Shaping a nanobody against a Vibrio YheU family protein

This site poses a problem of mixed chemistry. Leucines, prolines and aromatic rings lie among serines and glutamates, on a surface assembled from helix, strand and loop, so a binder has to cover greasy patches while accommodating the polar groups beside them. The target was a YheU family protein from Vibrio, possibly a single domain of it, and the binder was a 125-residue nanobody. All structures and effects described here came from computational prediction, and none was confirmed by experiment.

Target sequence: MRIPHHLLSEETFESLVSQFVSEVEGSDLDPTLFSDRVQSAKDLIEKGEIIILFSEMEEAPFLLTKSQCIERFKRIPEYLS

Starting nanobody: QVQLVESGGGSVQAGGSLRLSCAASGSLSSFDLVGWFRQAPGKEREGVAALRIDDGSTYYANSVKGRFTVSLDNAKNTVYLQMNSLKPEDTALYYCAAIDVKLYPSGRVSMKIYWGQGTQVTVSA

Co-folded model of the target and the binder:
Amino acid sequence: MRIPHHLLSEETFESLVSQFVSEVEGSDLDPTLFSDRVQSAKDLIEKGEIIILFSEMEEAPFLLTKSQCIERFKRIPEYLS
Amino acid sequence: QVQLVESGGGSVQAGGSLRLSCAASGSLSSFDLVGWFRQAPGKEREGVAALRIDDGSTYYANSVKGRFTVSLDNAKNTVYLQMNSLKPEDTALYYCAAIDVKLYPSGRVSMKIYWGQGTQVTVSA
């Protein structure tokens, strides 16, 4: 189930993206590189290339790329286009 | 902690209109998001329309933009979905949802979703 990013508070959105970057790319000790990667991920979310989804099992949001959505669900869910 | 009851579903011809209602047993203004989801047979449940409580921002799935309108009546503690220009593809079980978003000190985000029972919408060609 997709969650459009603008429905989240700015604080929640920042925390979610930061967590995603930390998990995918590792906890980098360079704060400048981490901040740049967080901003890049936000830009990709704005473009729709990274999708915020809700996991009912985890009761938590998570992020996937469009390519990962296609691989996992065999299609992009209709509300993502 | 909240109970949601949908009503207003039914059968209509393509091009027709329906208005769904979702009455809440508790205040909807304490949630982060309220909205409507739908599930057609053999498909995943998908978001249709949502409203952000703090600023009234709305979201619509691309398939319903310009045809559906979500609104909230705080006095009646009720969320509505006005559905116009209905198509057979809109046939689904429609669920009301209230969403509470929690941000933990660790930075972890969780979401708790309260679902209604669903109301059936059937659109004939």

Numbering runs sequentially along each chain rather than by an antibody scheme. At the outset, the nanobody's Leu33 in CDR1 and Arg52 and Tyr59 in CDR2 gathered around the target's Leu7. CDR3 stretched from the target's Glu11 and Ser15 across to Phe54 and Pro61. Each step mutated the best design so far, called the parent.

The first step, V109M in CDR3, lowered predicted affinity. Val109 had rested against the target's Thr12 and Pro61, whereas the methionine variant could not be placed with confidence. A long, flexible chain may have fitted there less well than a compact, branched one.

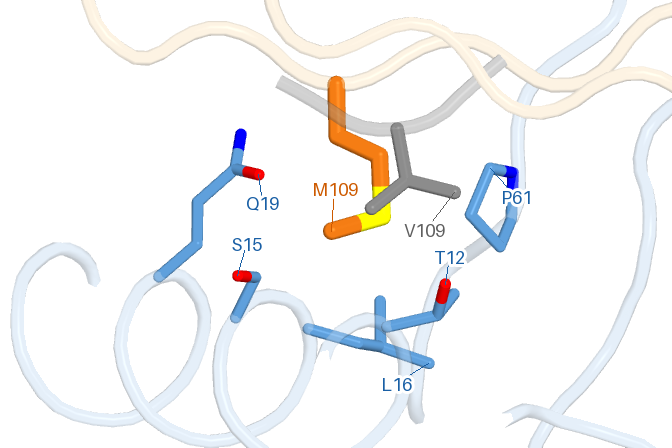
V109M near target Thr12, Ser15 and Pro61, with the old side chain gray, the new one orange and target residues blue. These views use one predicted model apiece and draw its polar contacts as dashes; the text goes by what most predictions agree on, which may be fewer bonds.

Y59F+S110I was predicted to impair binding. Tyr59 had covered the target's Pro4 and Leu7, while Ser110 in CDR3 only grazed Glu59, Ala60 and Pro61. With no reliable model of the complex, the lost hydroxyl at 59 could not be separated from the added bulk at 110.

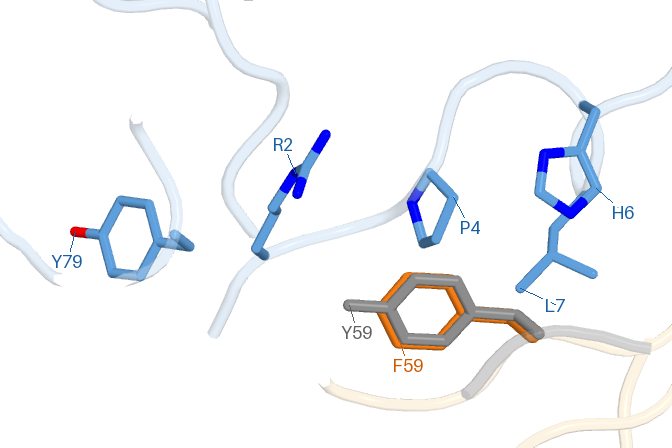
Y59F with target Pro4, His6, Leu7 and Tyr79.

With L33D, the modelled interaction got weaker and the binding mode became uncertain. The nanobody's Leu33 had lain against the target's Leu7. Aspartate probably suffered because a carboxylate is costly to strip of water, and a leucine offers nothing in return.

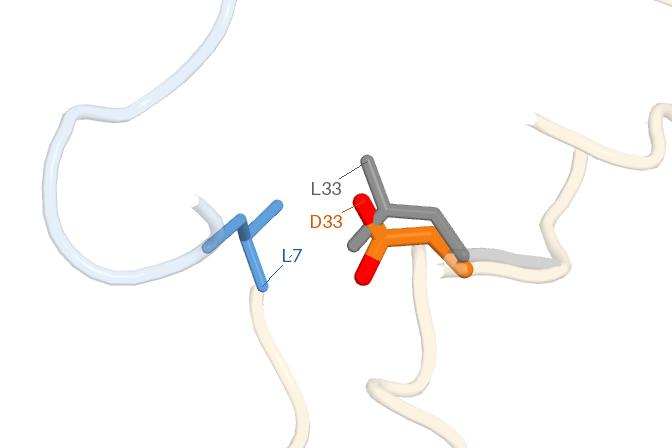
L33D overlaid on the parent's pose, beside target Leu7.

V109N was expected to reduce affinity. No dependable pose replaced valine's packing on the target's Thr12 and Pro61. Asparagine is similar in size but polar, so together with methionine it suggested that both shape and hydrophobicity mattered here.

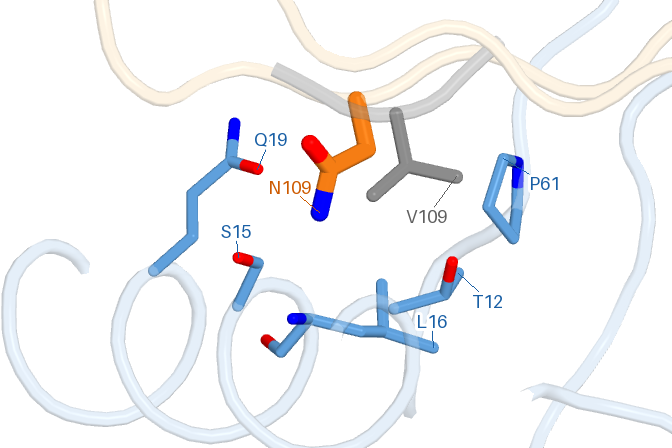
V109N among target Thr12, Ser15, Leu16 and Pro61.

Predicted affinity fell with V109I+M111A, which also lacked a trustworthy pose. Met111 in CDR3 had spanned the target's Ile3, Phe54 and Pro61, its backbone hydrogen bonded to that of Glu59. Alanine could keep such a bond but hardly fill the space, a plausible cost, although position 109 had changed too.

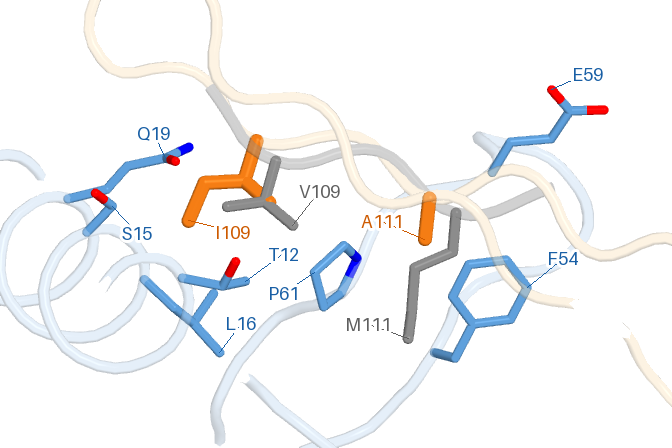
V109I+M111A with target Thr12, Ser15, Phe54, Glu59 and Pro61.

S57Y in CDR2 was predicted to improve binding, and it replaced the starting design as parent. Serine had scarcely reached the target's Leu7, whereas tyrosine lay against both His6 and Leu7, apparently extending the cover over that patch. Elsewhere, the nanobody's Tyr59 gained the target's Tyr79 and Leu80, and framework Gly47 formed a backbone hydrogen bond with Leu80.

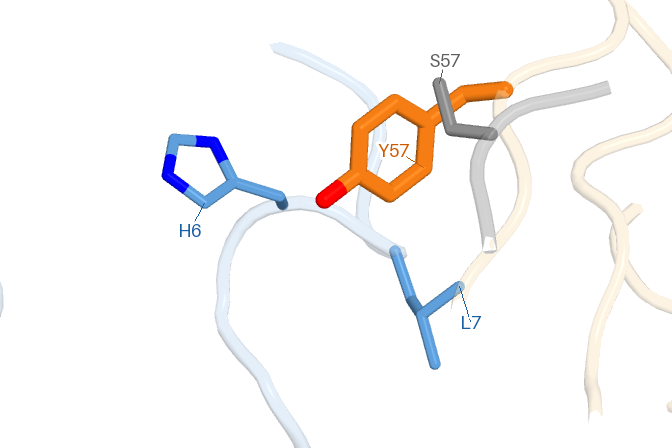
S57Y beside target His6 and Leu7.

Predicted affinity rose with D32M in CDR1, which was carried forward. Aspartate had made no lasting contact, but methionine reached the target's Leu8 and Thr12. The gain probably came from putting a pliable, nonpolar chain where a charge had contributed no packing.

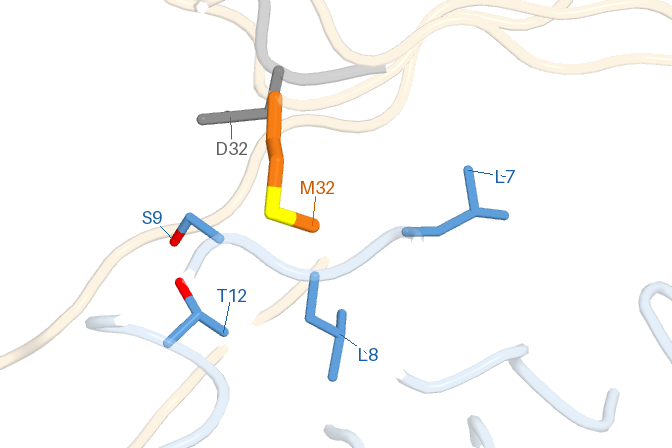
D32M with target Leu7, Leu8, Ser9 and Thr12.

Y57R+G107E made the modelled interaction much weaker, leaving no credible pose. Arginine removed the ring that had covered the target's His6 and Leu7. Glutamate put a charged side chain into CDR3 where glycine had sat lightly against Ser15 and Gln19. Either could have been responsible.

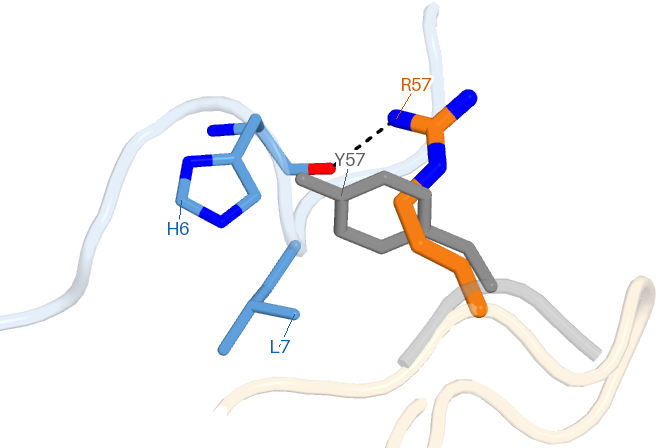
Y57R beside target His6 and Leu7.

For Y59M+M111E, predicted affinity decreased sharply and the complex was poorly defined. Tyr59 had been bridging the target's Pro4, Leu7, Tyr79 and Leu80, a job suited to a broad ring. Glu111 would bring a charge to the nonpolar surface of Ile3, Phe54 and Pro61, near the target's own Glu59. Both looked unfavorable, but their shares were unknown.

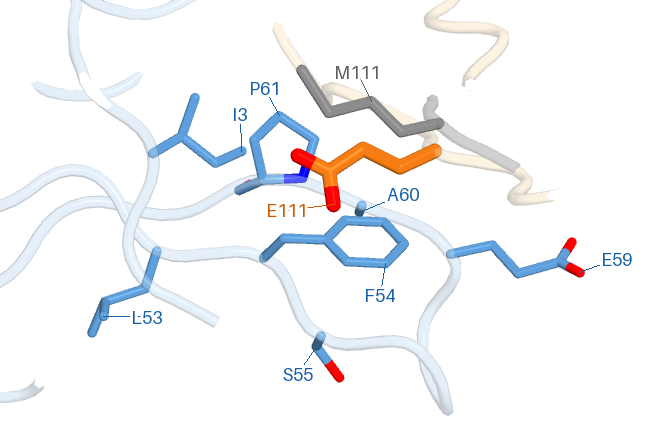
M111E overlaid on the parent's pose, with target Ile3, Phe54, Glu59 and Pro61.

R52Q was expected to reduce affinity greatly. The nanobody's Arg52 had hydrogen bonded to the backbone of the target's His6 and Leu8, and without it no convincing pose emerged. Glutamine can donate hydrogen bonds, but it presumably lacked the reach and geometry of arginine's guanidinium group.

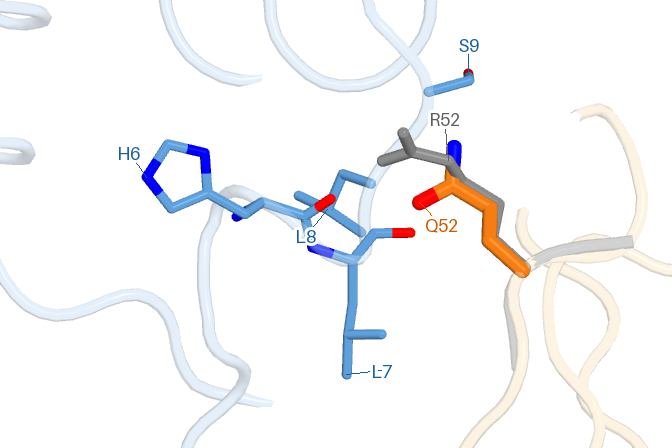
R52Q overlaid on the parent's pose, with target His6, Leu7 and Leu8.

V109I+I113L, both in CDR3, increased predicted affinity and became the parent. Val109 had by then been touching the target's Ser15 and Pro61, and isoleucine added Leu16 while retaining valine's branching. Leu113 kept the contact with Phe54 and also reached Glu56. Neither could take sole credit, but the result pointed to M111A as the likelier liability in the earlier pair containing V109I.

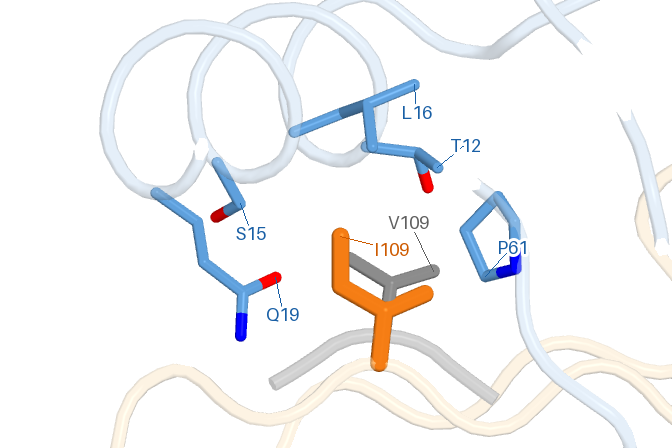
V109I among target Ser15, Leu16 and Pro61.

L33I+I99F was expected to enhance affinity, and both mutations were kept. Ile33 met the target's Leu7 as leucine had. In CDR3, Ile99 had lacked a steady partner, whereas phenylalanine reached the target's Met1 and Phe54, making it the more visible, though unproven, source of the gain. The nanobody's Met32 also picked up Ser9, its Arg52 settled against Leu8, and its Leu103 traded Thr12 for Ser15.

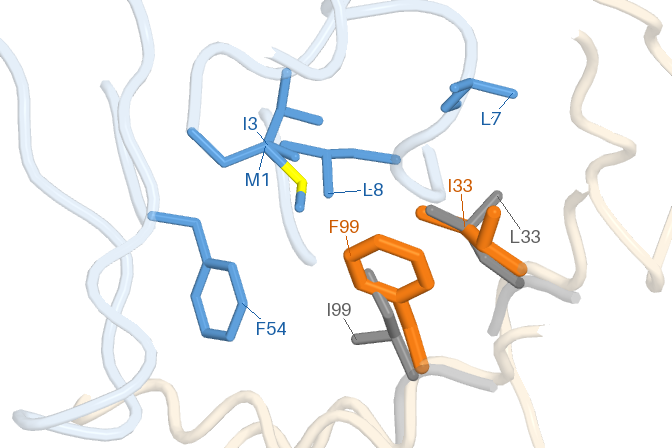
L33I+I99F with target Met1, Leu7 and Phe54.

Predicted affinity dropped steeply with I33Y+Y59V, and the nanobody could no longer be positioned reliably. Tyrosine may have crowded the target's Leu7, where isoleucine had fitted. Valine was probably too short to span Pro4, Leu7, Tyr79 and Leu80 as Tyr59 had. The pair left the cause open.

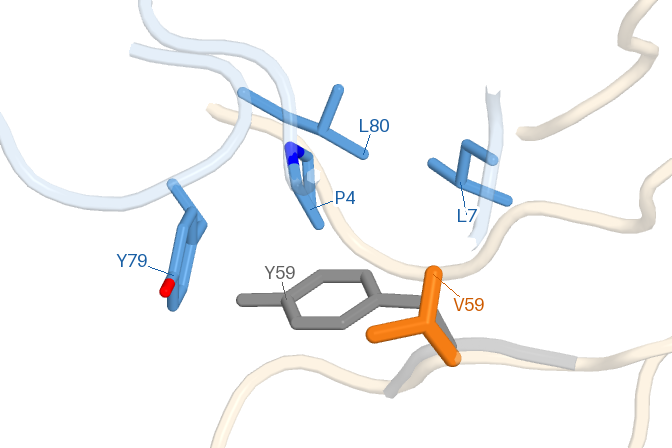
Y59V overlaid on the parent's pose, with target Pro4, Leu7, Tyr79 and Leu80.

The modelled interaction weakened with F99V+M111Y. Valine gave up the contacts with the target's Met1 and Phe54. Tyr111 retained Phe54 and the backbone bond to Glu59, but left Pro61 to lie along Ser55, Glu56 and Glu59. The nanobody's Val101 gained Phe54, while its Met32 lost Ser9, Gly107 its hydrogen bond to Ser15, and Lys112 its packing on Glu59. The new contacts apparently did not repay the losses.

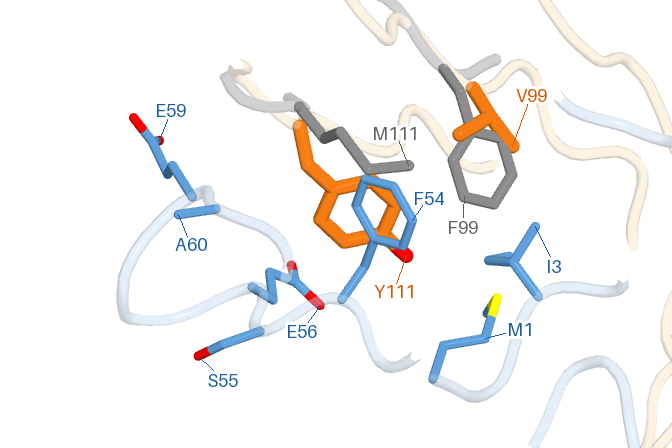
F99V+M111Y with target Met1, Phe54, Ser55, Glu56 and Glu59.

K112H in CDR3 left predicted affinity essentially unchanged, so the parent kept lysine. Both side chains lay against the target's Glu59, and histidine added a hydrogen bond to it. That bond may simply have offset the loss of a full positive charge near the glutamate.

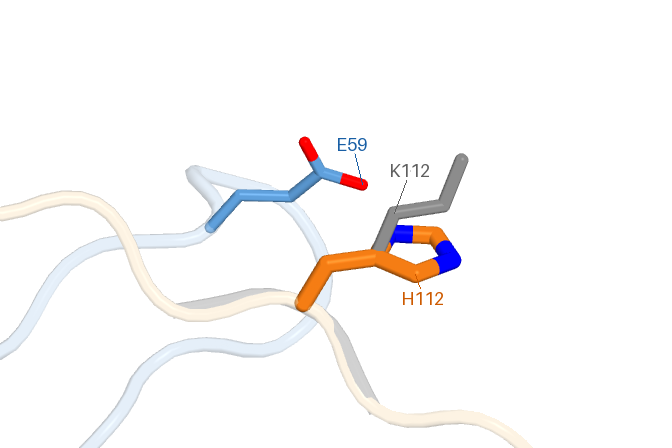
K112H beside target Glu59.

R52F was predicted to impair binding severely, with no well-defined complex. Arginine had both packed against the target's Leu7 and Leu8 and bonded to the backbone of His6 and Leu8. Phenylalanine offered nonpolar surface but no donor, suggesting that packing alone was insufficient.

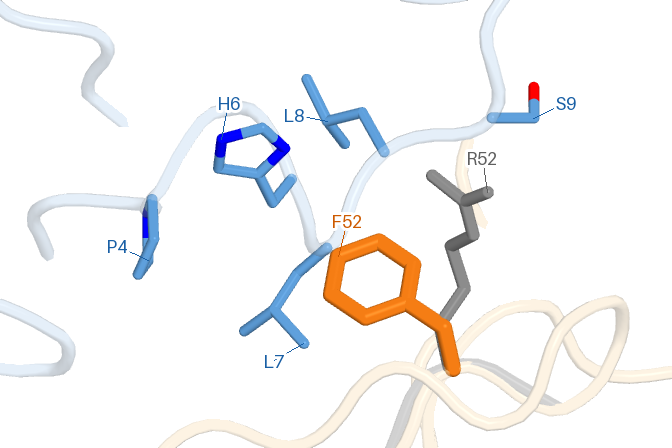
R52F overlaid on the parent's pose, with target His6, Leu7 and Leu8.

With R52H+Y57L, predicted affinity fell a long way and the pose was again doubtful. Histidine was probably too short to reproduce arginine's bonds to the target backbone, and leucine removed the aromatic cover from His6 and Leu7. Given the single substitutions at 52, losing arginine could have sufficed.

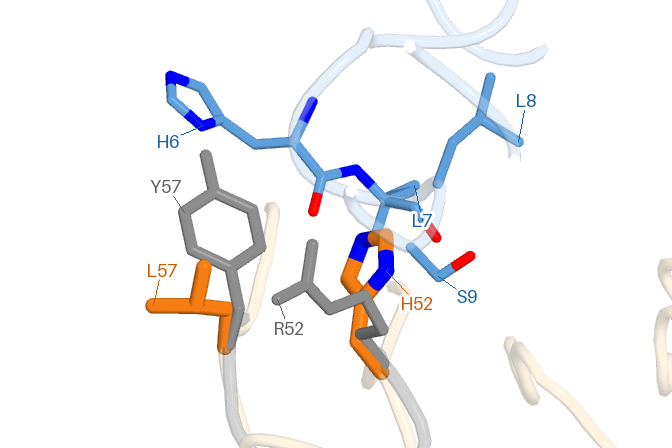
R52H+Y57L overlaid on the parent's pose, with target His6, Leu7 and Leu8.

R52M+L113T was expected to reduce affinity substantially, and it gave no secure pose. Methionine mimics arginine's aliphatic stem but cannot replace its bonds to the target's His6 and Leu8. Threonine offered less nonpolar surface than leucine to Phe54, though its own effect was not isolated.

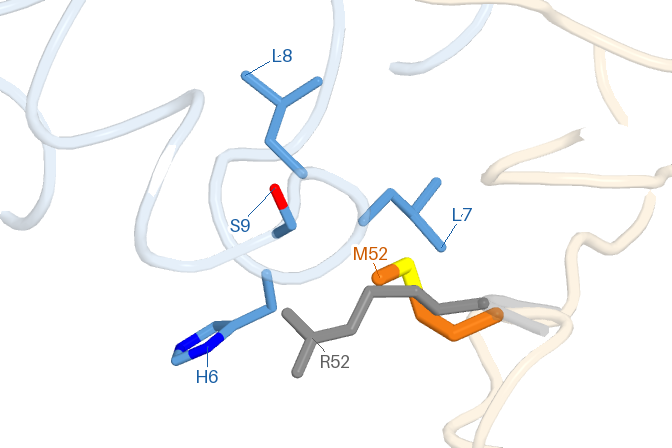
R52M overlaid on the parent's pose, with target His6, Leu7 and Leu8.

The best design therefore carried D32M+L33I+S57Y+I99F+V109I+I113L. Its predicted affinity was far higher than at the start, and its interface was modelled with confidence. The framework contributed as well, with a salt bridge from Glu44 to the target's Arg75, Phe37 against Met1 and Leu80, and Trp115 against Met1 and hydrogen bonded to Glu56.

Final nanobody: QVQLVESGGGSVQAGGSLRLSCAASGSLSSFMIVGWFRQAPGKEREGVAALRIDDGYTYYANSVKGRFTVSLDNAKNTVYLQMNSLKPEDTALYYCAAFDVKLYPSGRISMKLYWGQGTQVTVSA

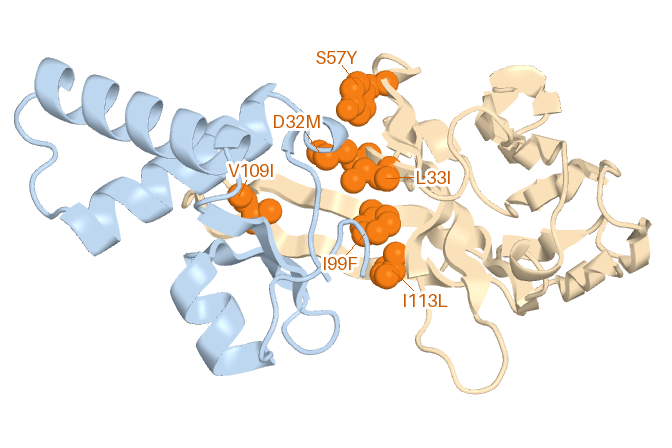
The final complex, with the target pale blue, the nanobody pale orange and side chains that differ from the start as orange spheres.

For this target, the predictions favored nonpolar packing built around hydrogen bonds to its backbone. The clearest preference was for the nanobody's Arg52, bonded to the target's His6 and Leu8, since every variant lacking it had much lower predicted affinity. Around the target's Leu7 and Leu8, the models favored methionine at 32, leucine or isoleucine at 33, and tyrosines at 57 and 59. In CDR3 they favored a branched hydrophobe at 109 against Pro61, with Phe99, Met111 and Leu113 around Phe54, although the evidence for those last positions and for Tyr59 came from paired mutations. Position 112 accepted lysine or histidine. The changes to avoid, by these predictions, were replacing Arg52, putting charge against the hydrophobic patches, using a polar or long unbranched chain at 109, and shrinking the side chains that bridged separate parts of the target.